# Minibinder variants against FlgB

The target is the flagellar basal body rod protein FlgB from Eubacteriales.

Target sequence: METYGLIKMGLDATELRSRVIANNIANINTPNYKRKYVTFEETLKDSINKKPKIEVKTDENSKMRVDGNNVDLENEKVNQAATTLEYNALITLTNIKLGMARSVITGR

Starting binder: MSEEEKQDIIESQLVLDFLLRTQRLQDDYNRIAKQGGEPAREAAVKKLRDFPEDSKRFLSQVQ

A model of the two together, with the target as the first chain:
Amino acid sequence: METYGLIKMGLDATELRSRVIANNIANINTPNYKRKYVTFEETLKDSINKKPKIEVKTDENSKMRVDGNNVDLENEKVNQAATTLEYNALITLTNIKLGMARSVITGR
Amino acid sequence: MSEEEKQDIIESQLVLDFLLRTQRLQDDYNRIAKQGGEPAREAAVKKLRDFPEDSKRFLSQVQ
Repeated sequence: METYGLIKMGLDATELRSRVIANNIANINTPNYKRKYVTFEETLKDSINKKPKIEVKTDENSKMRVDGNNVDLENEKVNQAATTLEYNALITLTNIKLGMARSVITGR
Repeated sequence: MSEEEKQDIIESQLVLDFLLRTQRLQDDYNRIAKQGGEPAREAAVKKLRDFPEDSKRFLSQVQ
């Protein structure tokens, strides 16, 4: 609903996504481990007046190794880089919004 | 509804769209990466590296 609230939620989600990806990497050698991922999937159907819902889901569809683990280290590293890019974009947007507010407040 | 409330709704919709587009980029990367080797991954990484510039252009068109 509120712009700053959505920006904060996005920053929280990217922080969570980074930690989830790190956990996937830490479990690269754990038998039967299935990678997890963060999504806003239920928020795609919500009206602007409802808050998006951050969910952690288990990926059951990726190719498994012989030990049942489906973590692909290179893919997790790319997803981590993408998460950093998203975070940086949200920080840039935050700075734009704060710069606009500071200009109004200071007047000079 | 005040002008400030109307502007906040517009901006919040833009932020939500940005978050959803970013999620789609990562989902598309993961789907592409499962299909192939290094060339497919490189193409998907390039799309992700271009994202900050694409977002700047989008925001400037609204402001």

All structures and binding outcomes here are computed predictions, not measurements.

1. Here's what Asp8Leu + Gln23Lys does to the starting binder, the first template: it lowers predicted affinity. In the template, Asp8 hydrogen-bonds to target Thr3, and Gln23 to target Thr39 and the Phe40 backbone. The candidate cannot be placed reliably on the target. Losing these bonds may be the cause, but neither mutation can be singled out.

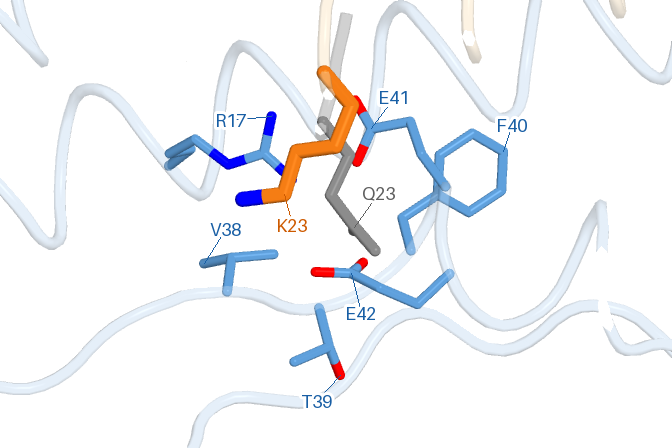
Gln23Lys, with the old side chain in gray, the new one in orange and target residues, including Arg17, Thr39 and Phe40, in blue. The close-ups each come from a single predicted structure, whose polar contacts are dashed; some don't hold up in repeat predictions, and the text doesn't count them.

2. Pro52Ile probably leaves the binder holding the target more tightly, according to the prediction. The proline, in binder helix 2, only grazes target Leu85, whereas isoleucine rests against both Ala82 and Leu85. Binder Leu16 and Lys56 also gain contact with target Leu6 and Ala89, respectively. Added nonpolar surface and a more regular helix may both help. This candidate becomes the template.

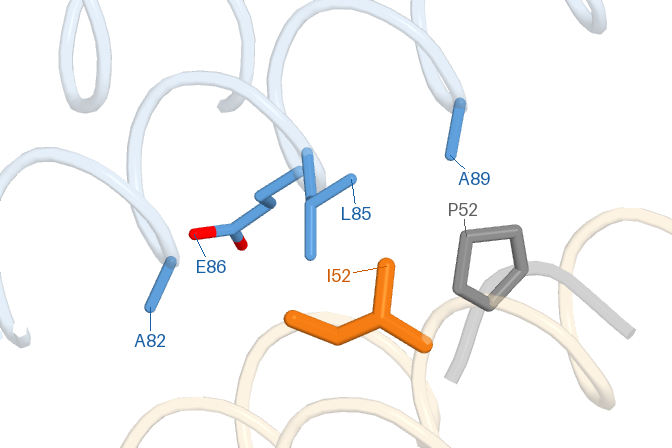
Pro52Ile beside target Ala82, Leu85, Glu86 and Ala89.

3. Under Glu11Ile + Arg41Leu, interaction with the target is predicted to be strongly disfavoured. In binder helix 1, Glu11 trades its salt bridge to target Lys97 for packing against Thr3, Leu93 and Met100. Binder Asp8 takes up Lys97 but gives up hydrogen bonds to Thr3. Binder position 41 goes from marginal contact to none that lasts. The disturbed polar network is a plausible cause, though the mutations are not separated.

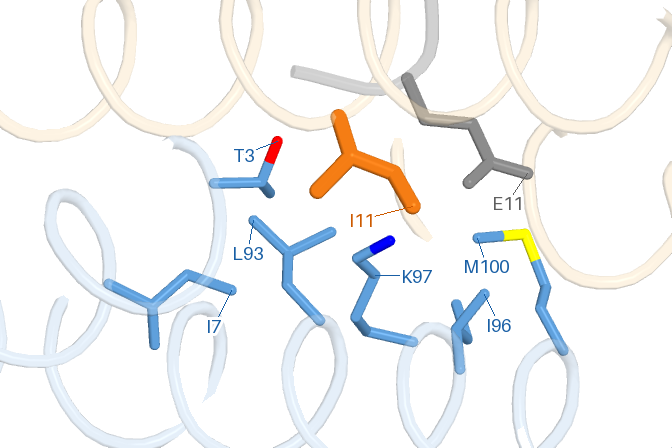
Glu11Ile near target Thr3, Leu93, Lys97 and Met100, with the old binder laid onto the new pose.

4. Computed for Asp8Lys + Leu48Asn: much weaker binding, with no dependable placement of the binder. Lysine replaces the aspartate that bonds to target Thr3, and asparagine puts a polar group where leucine covers target Ala82. Either could be costly, although this is the second time the binding mode becomes uncertain when Asp8 is replaced.

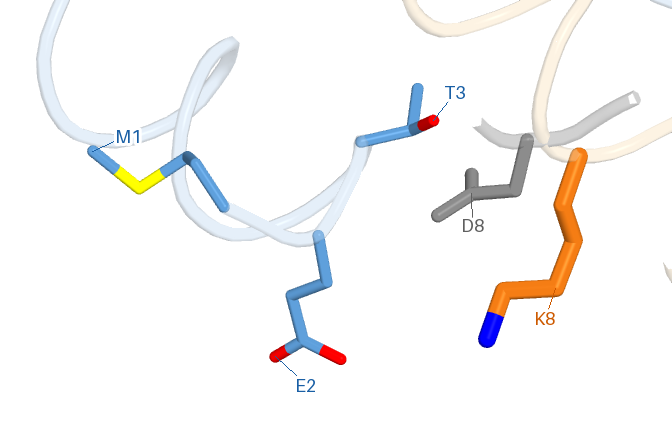
Asp8Lys beside target Met1, Glu2 and Thr3.

5. Here's what Gln23Glu + Lys56Arg does: it keeps predicted affinity about the same. Glu23 exchanges a hydrogen bond to the target's Phe40 backbone for a salt bridge with Arg17. Arg56 lets go of target Ala89 and Thr92, which the lysine touches. The gains and losses may cancel, and the template is kept.

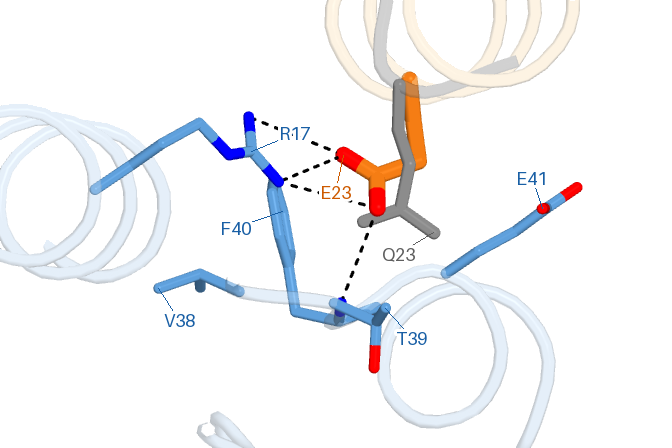
Gln23Glu with target Arg17, Phe40 and Glu41.

6. Lys47Phe + Leu59Ile is expected to leave the binder more tightly bound. Lys47, in helix 2, has no lasting contact, while phenylalanine reaches target Val78 and Ala82. Binder position 59 shifts from target Leu93 to Ala89 and Thr92. Binder Thr22 and Gln26 gain hydrogen bonds to target Glu86 and Arg17, respectively. Covering more nonpolar surface likely helps, but the credit belongs to the pair, and both enter the template.

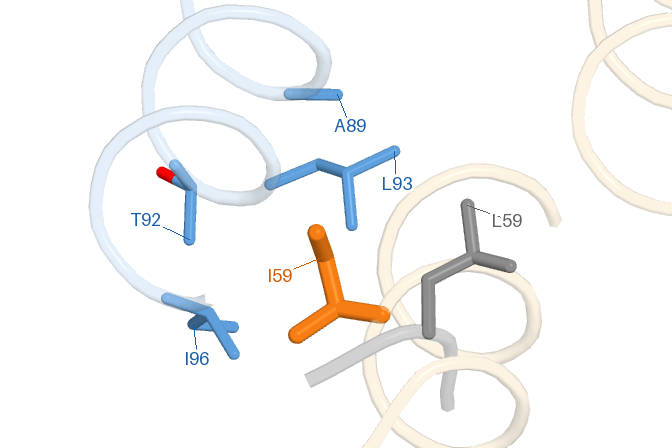
Leu59Ile with target Ala89, Thr92, Leu93 and Ile96.

7. Under Phe18Asp + Tyr29Gln, the modelled interaction is heavily disfavoured, and no clear binding mode emerges. In the template, Phe18 lies against target Glu86, Ala89 and Leu90, while Tyr29 hydrogen-bonds to target Asn75 and leans on Val78. Both rings are lost from helix 1, and aspartate would bring negative charge to a largely nonpolar patch beside a glutamate. Their separate costs are unknown.

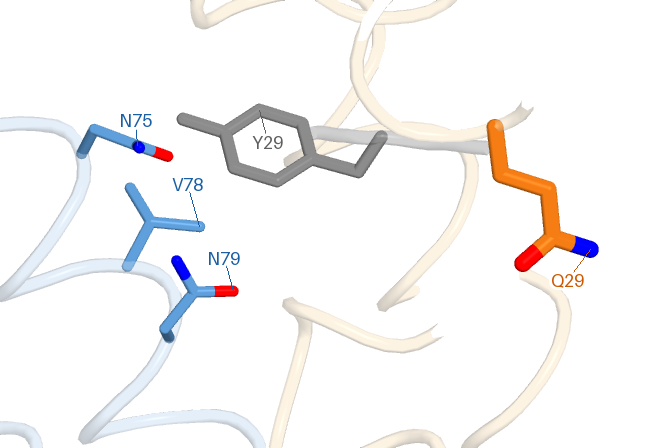
Tyr29Gln near target Asn75, Val78 and Asn79, with the variant laid onto the earlier design's pose.

8. Computed for Ala33Gln + Phe51Arg: weaker binding to the target. Gln33 makes fuller contact with target Asn75 than alanine does. However, Phe51 spans target Ala82, Leu85 and Glu86, whereas arginine only skims the first two and forms no salt bridge with Glu86. Lost nonpolar packing seems the likelier cause.

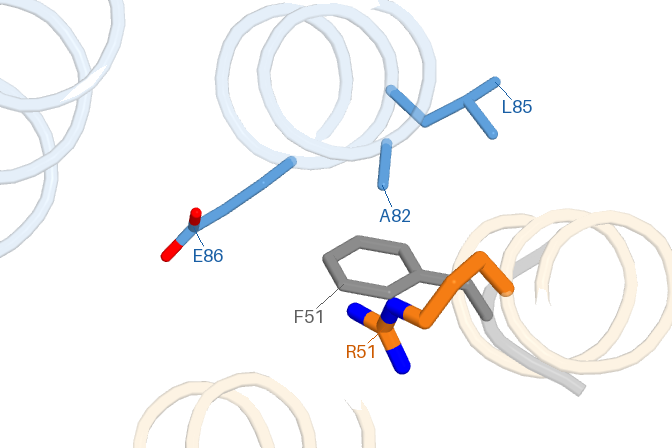
Phe51Arg facing target Ala82, Leu85 and Glu86.

9. Here's what Leu48Ile + Phe51Trp does: it reduces predicted affinity. Ile48 still meets target Val78 and Ala82, and Trp51 keeps the phenylalanine's partners while adding a hydrogen bond to the target's Ala82 backbone. Binder Phe58 loses contact with target Ala89. The bulkier ring might nudge helix 2, but the contacts do not clearly explain the result.

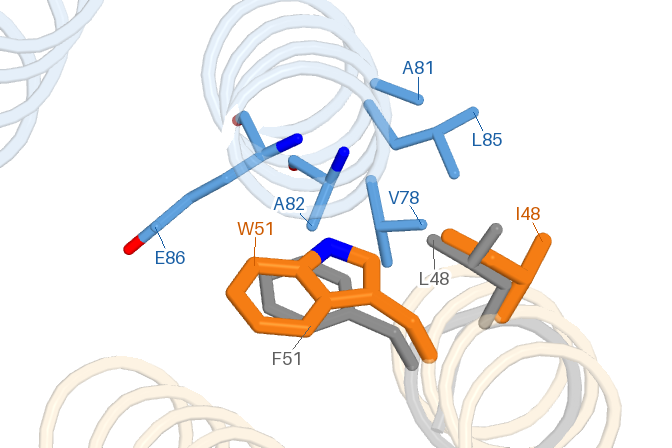
Leu48Ile + Phe51Trp with target Val78, Ala82, Leu85 and Glu86.

10. Ser12Asn + Ala44Ser probably leaves the binder less tightly bound, as modelled. Position 44 touches target Val78 either way. Asn12 stays against target Thr3 and swaps Glu2 for Leu6, while binder Asp8 loses hydrogen bonds to Thr3 and binder Val15 parts from target Ile7. This suggests that the larger residue at 12 unsettles the start of helix 1, though Ser44 may contribute.

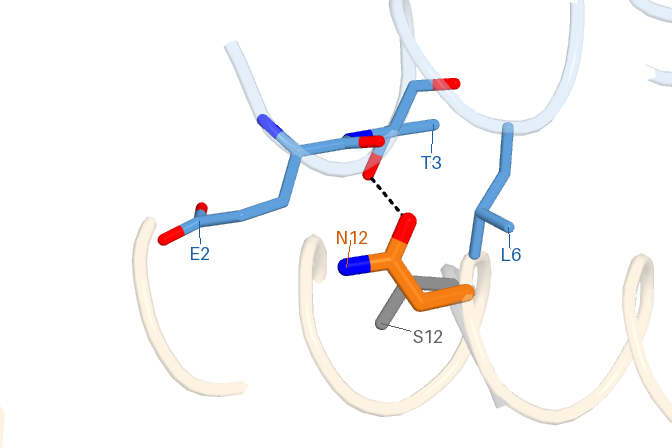
Ser12Asn beside target Glu2, Thr3 and Leu6.

11. Under Gln23Ser, the predicted interaction is essentially unaffected. Glutamine hydrogen-bonds to target Arg17 and lies along Thr39 and Phe40. Serine stays against Phe40 and bonds to its backbone instead, so a shorter polar residue appears sufficient. The template keeps Gln23.

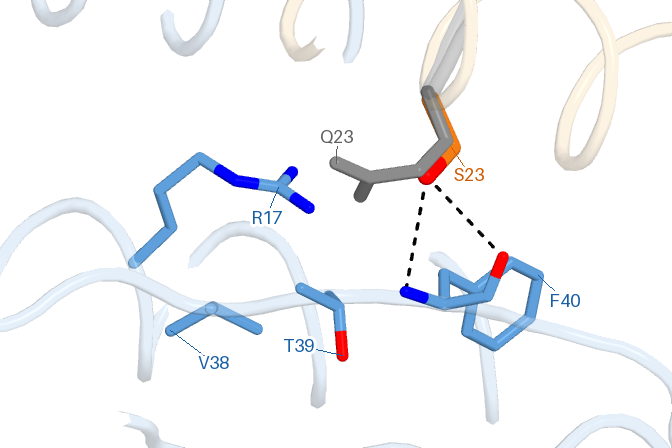
Gln23Ser with target Arg17, Thr39 and Phe40.

12. Computed for Glu11Asp + Gln26Arg: tighter binding to the target. Asp11 preserves the salt bridge to target Lys97 and adds contact with Thr3. Gln26 hydrogen-bonds to target Arg17 and Glu86, whereas arginine forms salt bridges with Glu41 and Glu86, which may outweigh its closeness to the positive Arg17. Binder Leu16 and Leu19 also change partners, with Leu16 reaching target Leu44. Neither mutation is isolated, and both join the template.

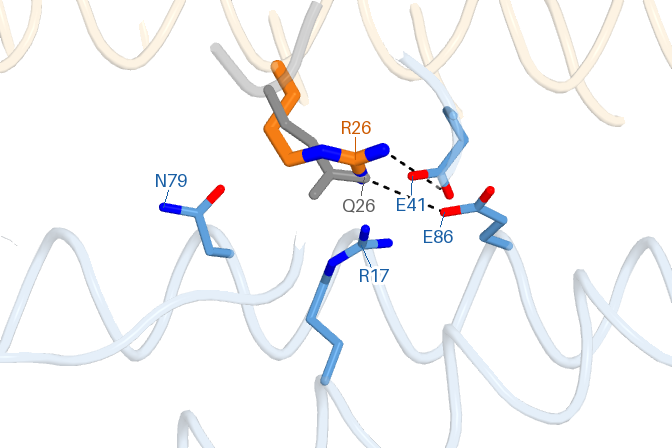
Gln26Arg among target Arg17, Glu41, Asn79 and Glu86.

13. Here's what Phe58Val does: it raises predicted affinity. Near the end of helix 2, phenylalanine sits against target Ala89 and Leu93, while valine hardly reaches Leu93. Binder Phe18 and Leu48 also lose contact with target Leu90 and Val78, respectively. These losses do not account for the improvement. Val58 is carried forward in the template.

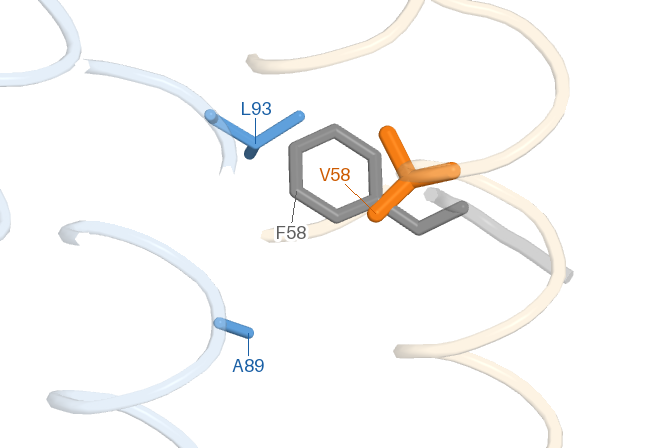
Phe58Val beside target Ala89 and Leu93.

14. Leu48Gly is expected to leave the binder bound about as tightly. Leucine covers target Ala81 and Ala82, and glycine merely brushes Leu85. This side chain appears dispensable, perhaps because binder Phe47 and Phe51 also cover Ala82. Leu48 stays in the template.

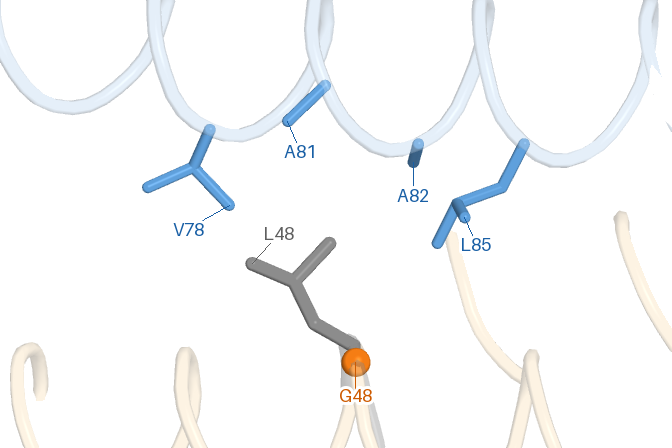
Leu48Gly with target Val78, Ala81, Ala82 and Leu85.

15. Under Phe51Met, interaction with the target is predicted to be little changed. Methionine meets target Ala82, Leu85 and Glu86 just as the ring does, and binder Phe18 gains contact with Glu86. Nonpolar packing here apparently does not require an aromatic residue. The template keeps Phe51.

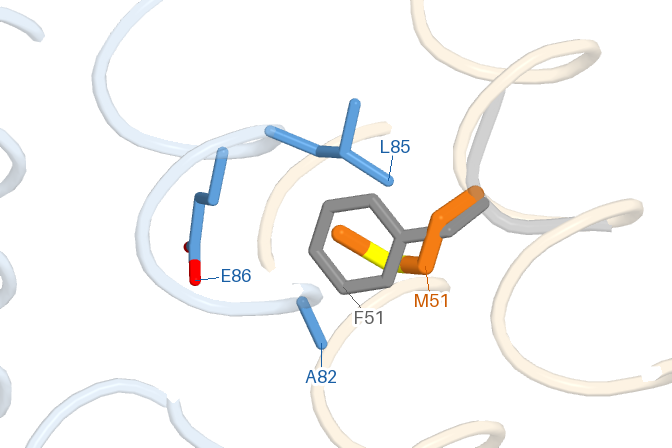
Phe51Met facing target Ala82, Leu85 and Glu86.

16. Computed for Leu20Ser: practically unaltered binding. Leu20, in helix 1, rests against target Lys45, whereas serine has no persistent partner. Contact with that flexible lysine seems to be worth little. The mutation is not adopted.

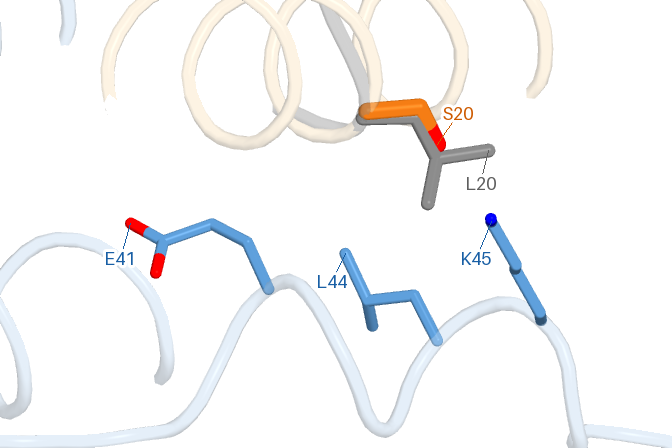
Leu20Ser near target Glu41, Leu44 and Lys45.

17. Here's what Leu16Phe + Asn30Leu does: it leaves predicted affinity roughly level. Phe16 keeps target Leu44 and adds Leu6, while Leu30 cannot make the asparagine's hydrogen bond to target Asn79. The effects may offset each other or may both be small, and the template stands.

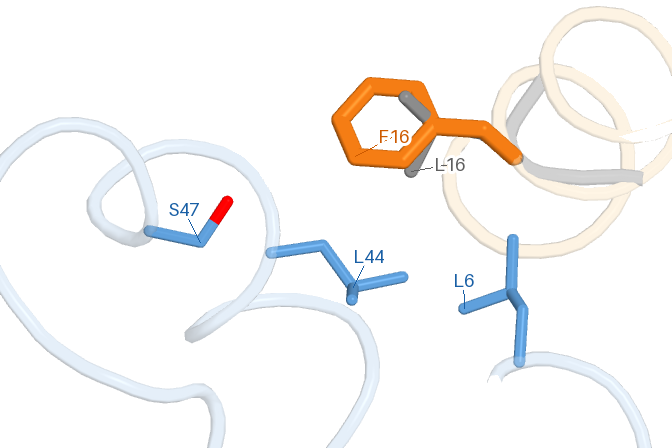
Leu16Phe with target Leu6, Leu44 and Ser47.

18. Tyr29Phe + Phe51Leu probably leaves the modelled binding about as tight. Phe29 lacks the hydroxyl that bonds to target Asn75 but lies across Asn75, Val78 and Asn79, which suggests that the ring matters more than the bond. Leu51 retains target Ala82 and Leu85. Binder Phe18 picks up target Glu86, and binder Phe47 releases target Val78. Neither mutation is kept.

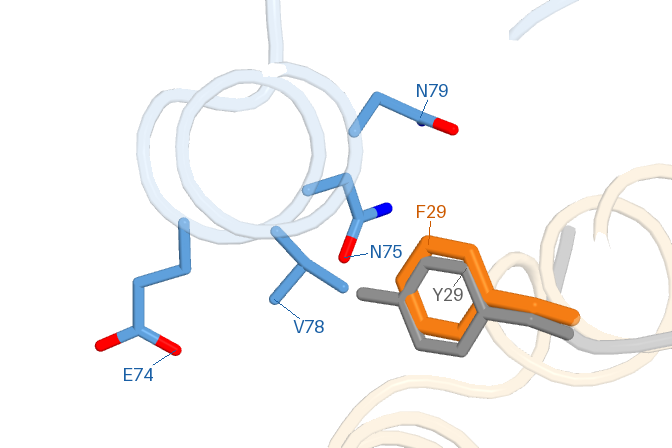
Tyr29Phe beside target Asn75, Val78 and Asn79.

19. Under Phe51Val + Ile59Val, the computed interaction is largely unaffected. Val51 reaches only target Leu85, and Val59 keeps target Thr92 and Leu93 but loses Ala89. Binder Phe18 gains contact with target Glu86 and Leu90, which may compensate for the smaller side chains. The template is unchanged.

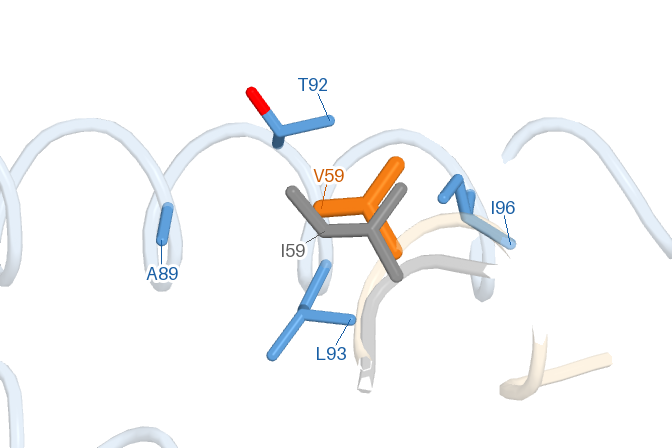
Ile59Val with target Ala89, Thr92, Leu93 and Ile96.

The best design overall is candidate 13, which carries Glu11Asp + Gln26Arg + Lys47Phe + Pro52Ile + Phe58Val + Leu59Ile. It is predicted to bind far better than the starting binder, and its interface is modelled with confidence.

Final binder: MSEEEKQDIIDSQLVLDFLLRTQRLRDDYNRIAKQGGEPAREAAVKFLRDFIEDSKRVISQVQ

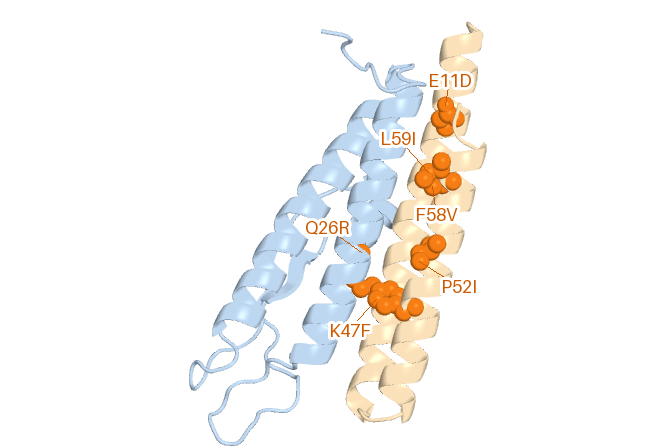
The whole final complex, with the target in pale blue, the binder in pale orange and the side chains that differ from the start as orange spheres.

Against FlgB, the predictions favour a nonpolar binder face along the target helix that runs through Val78, Ala82, Leu85, Ala89 and Leu93. Binder Phe18, Phe47, Phe51, Ile52 and Ile59 supply much of it, together with an aromatic ring at 29. Position 51 accepts methionine and, in paired mutations, leucine or valine. Isoleucine is preferred to proline at 52 and valine to phenylalanine at 58, while the leucines at 20 and 48 can each be spared.

The predictions also favour matched polar groups on binder helix 1: Asp8 and a small Ser12 at target Thr3, an acid at 11 for target Lys97, and arginine at 26 between target Glu41 and Glu86. Binder position 23 tolerates glutamine, serine or glutamate. The changes to avoid are replacing Asp8, removing the acid at 11, enlarging Ser12, exchanging the rings at 18 and 29 for polar side chains, and placing arginine or tryptophan at 51. Each of these cautions is inferred from candidates that also carry a second mutation.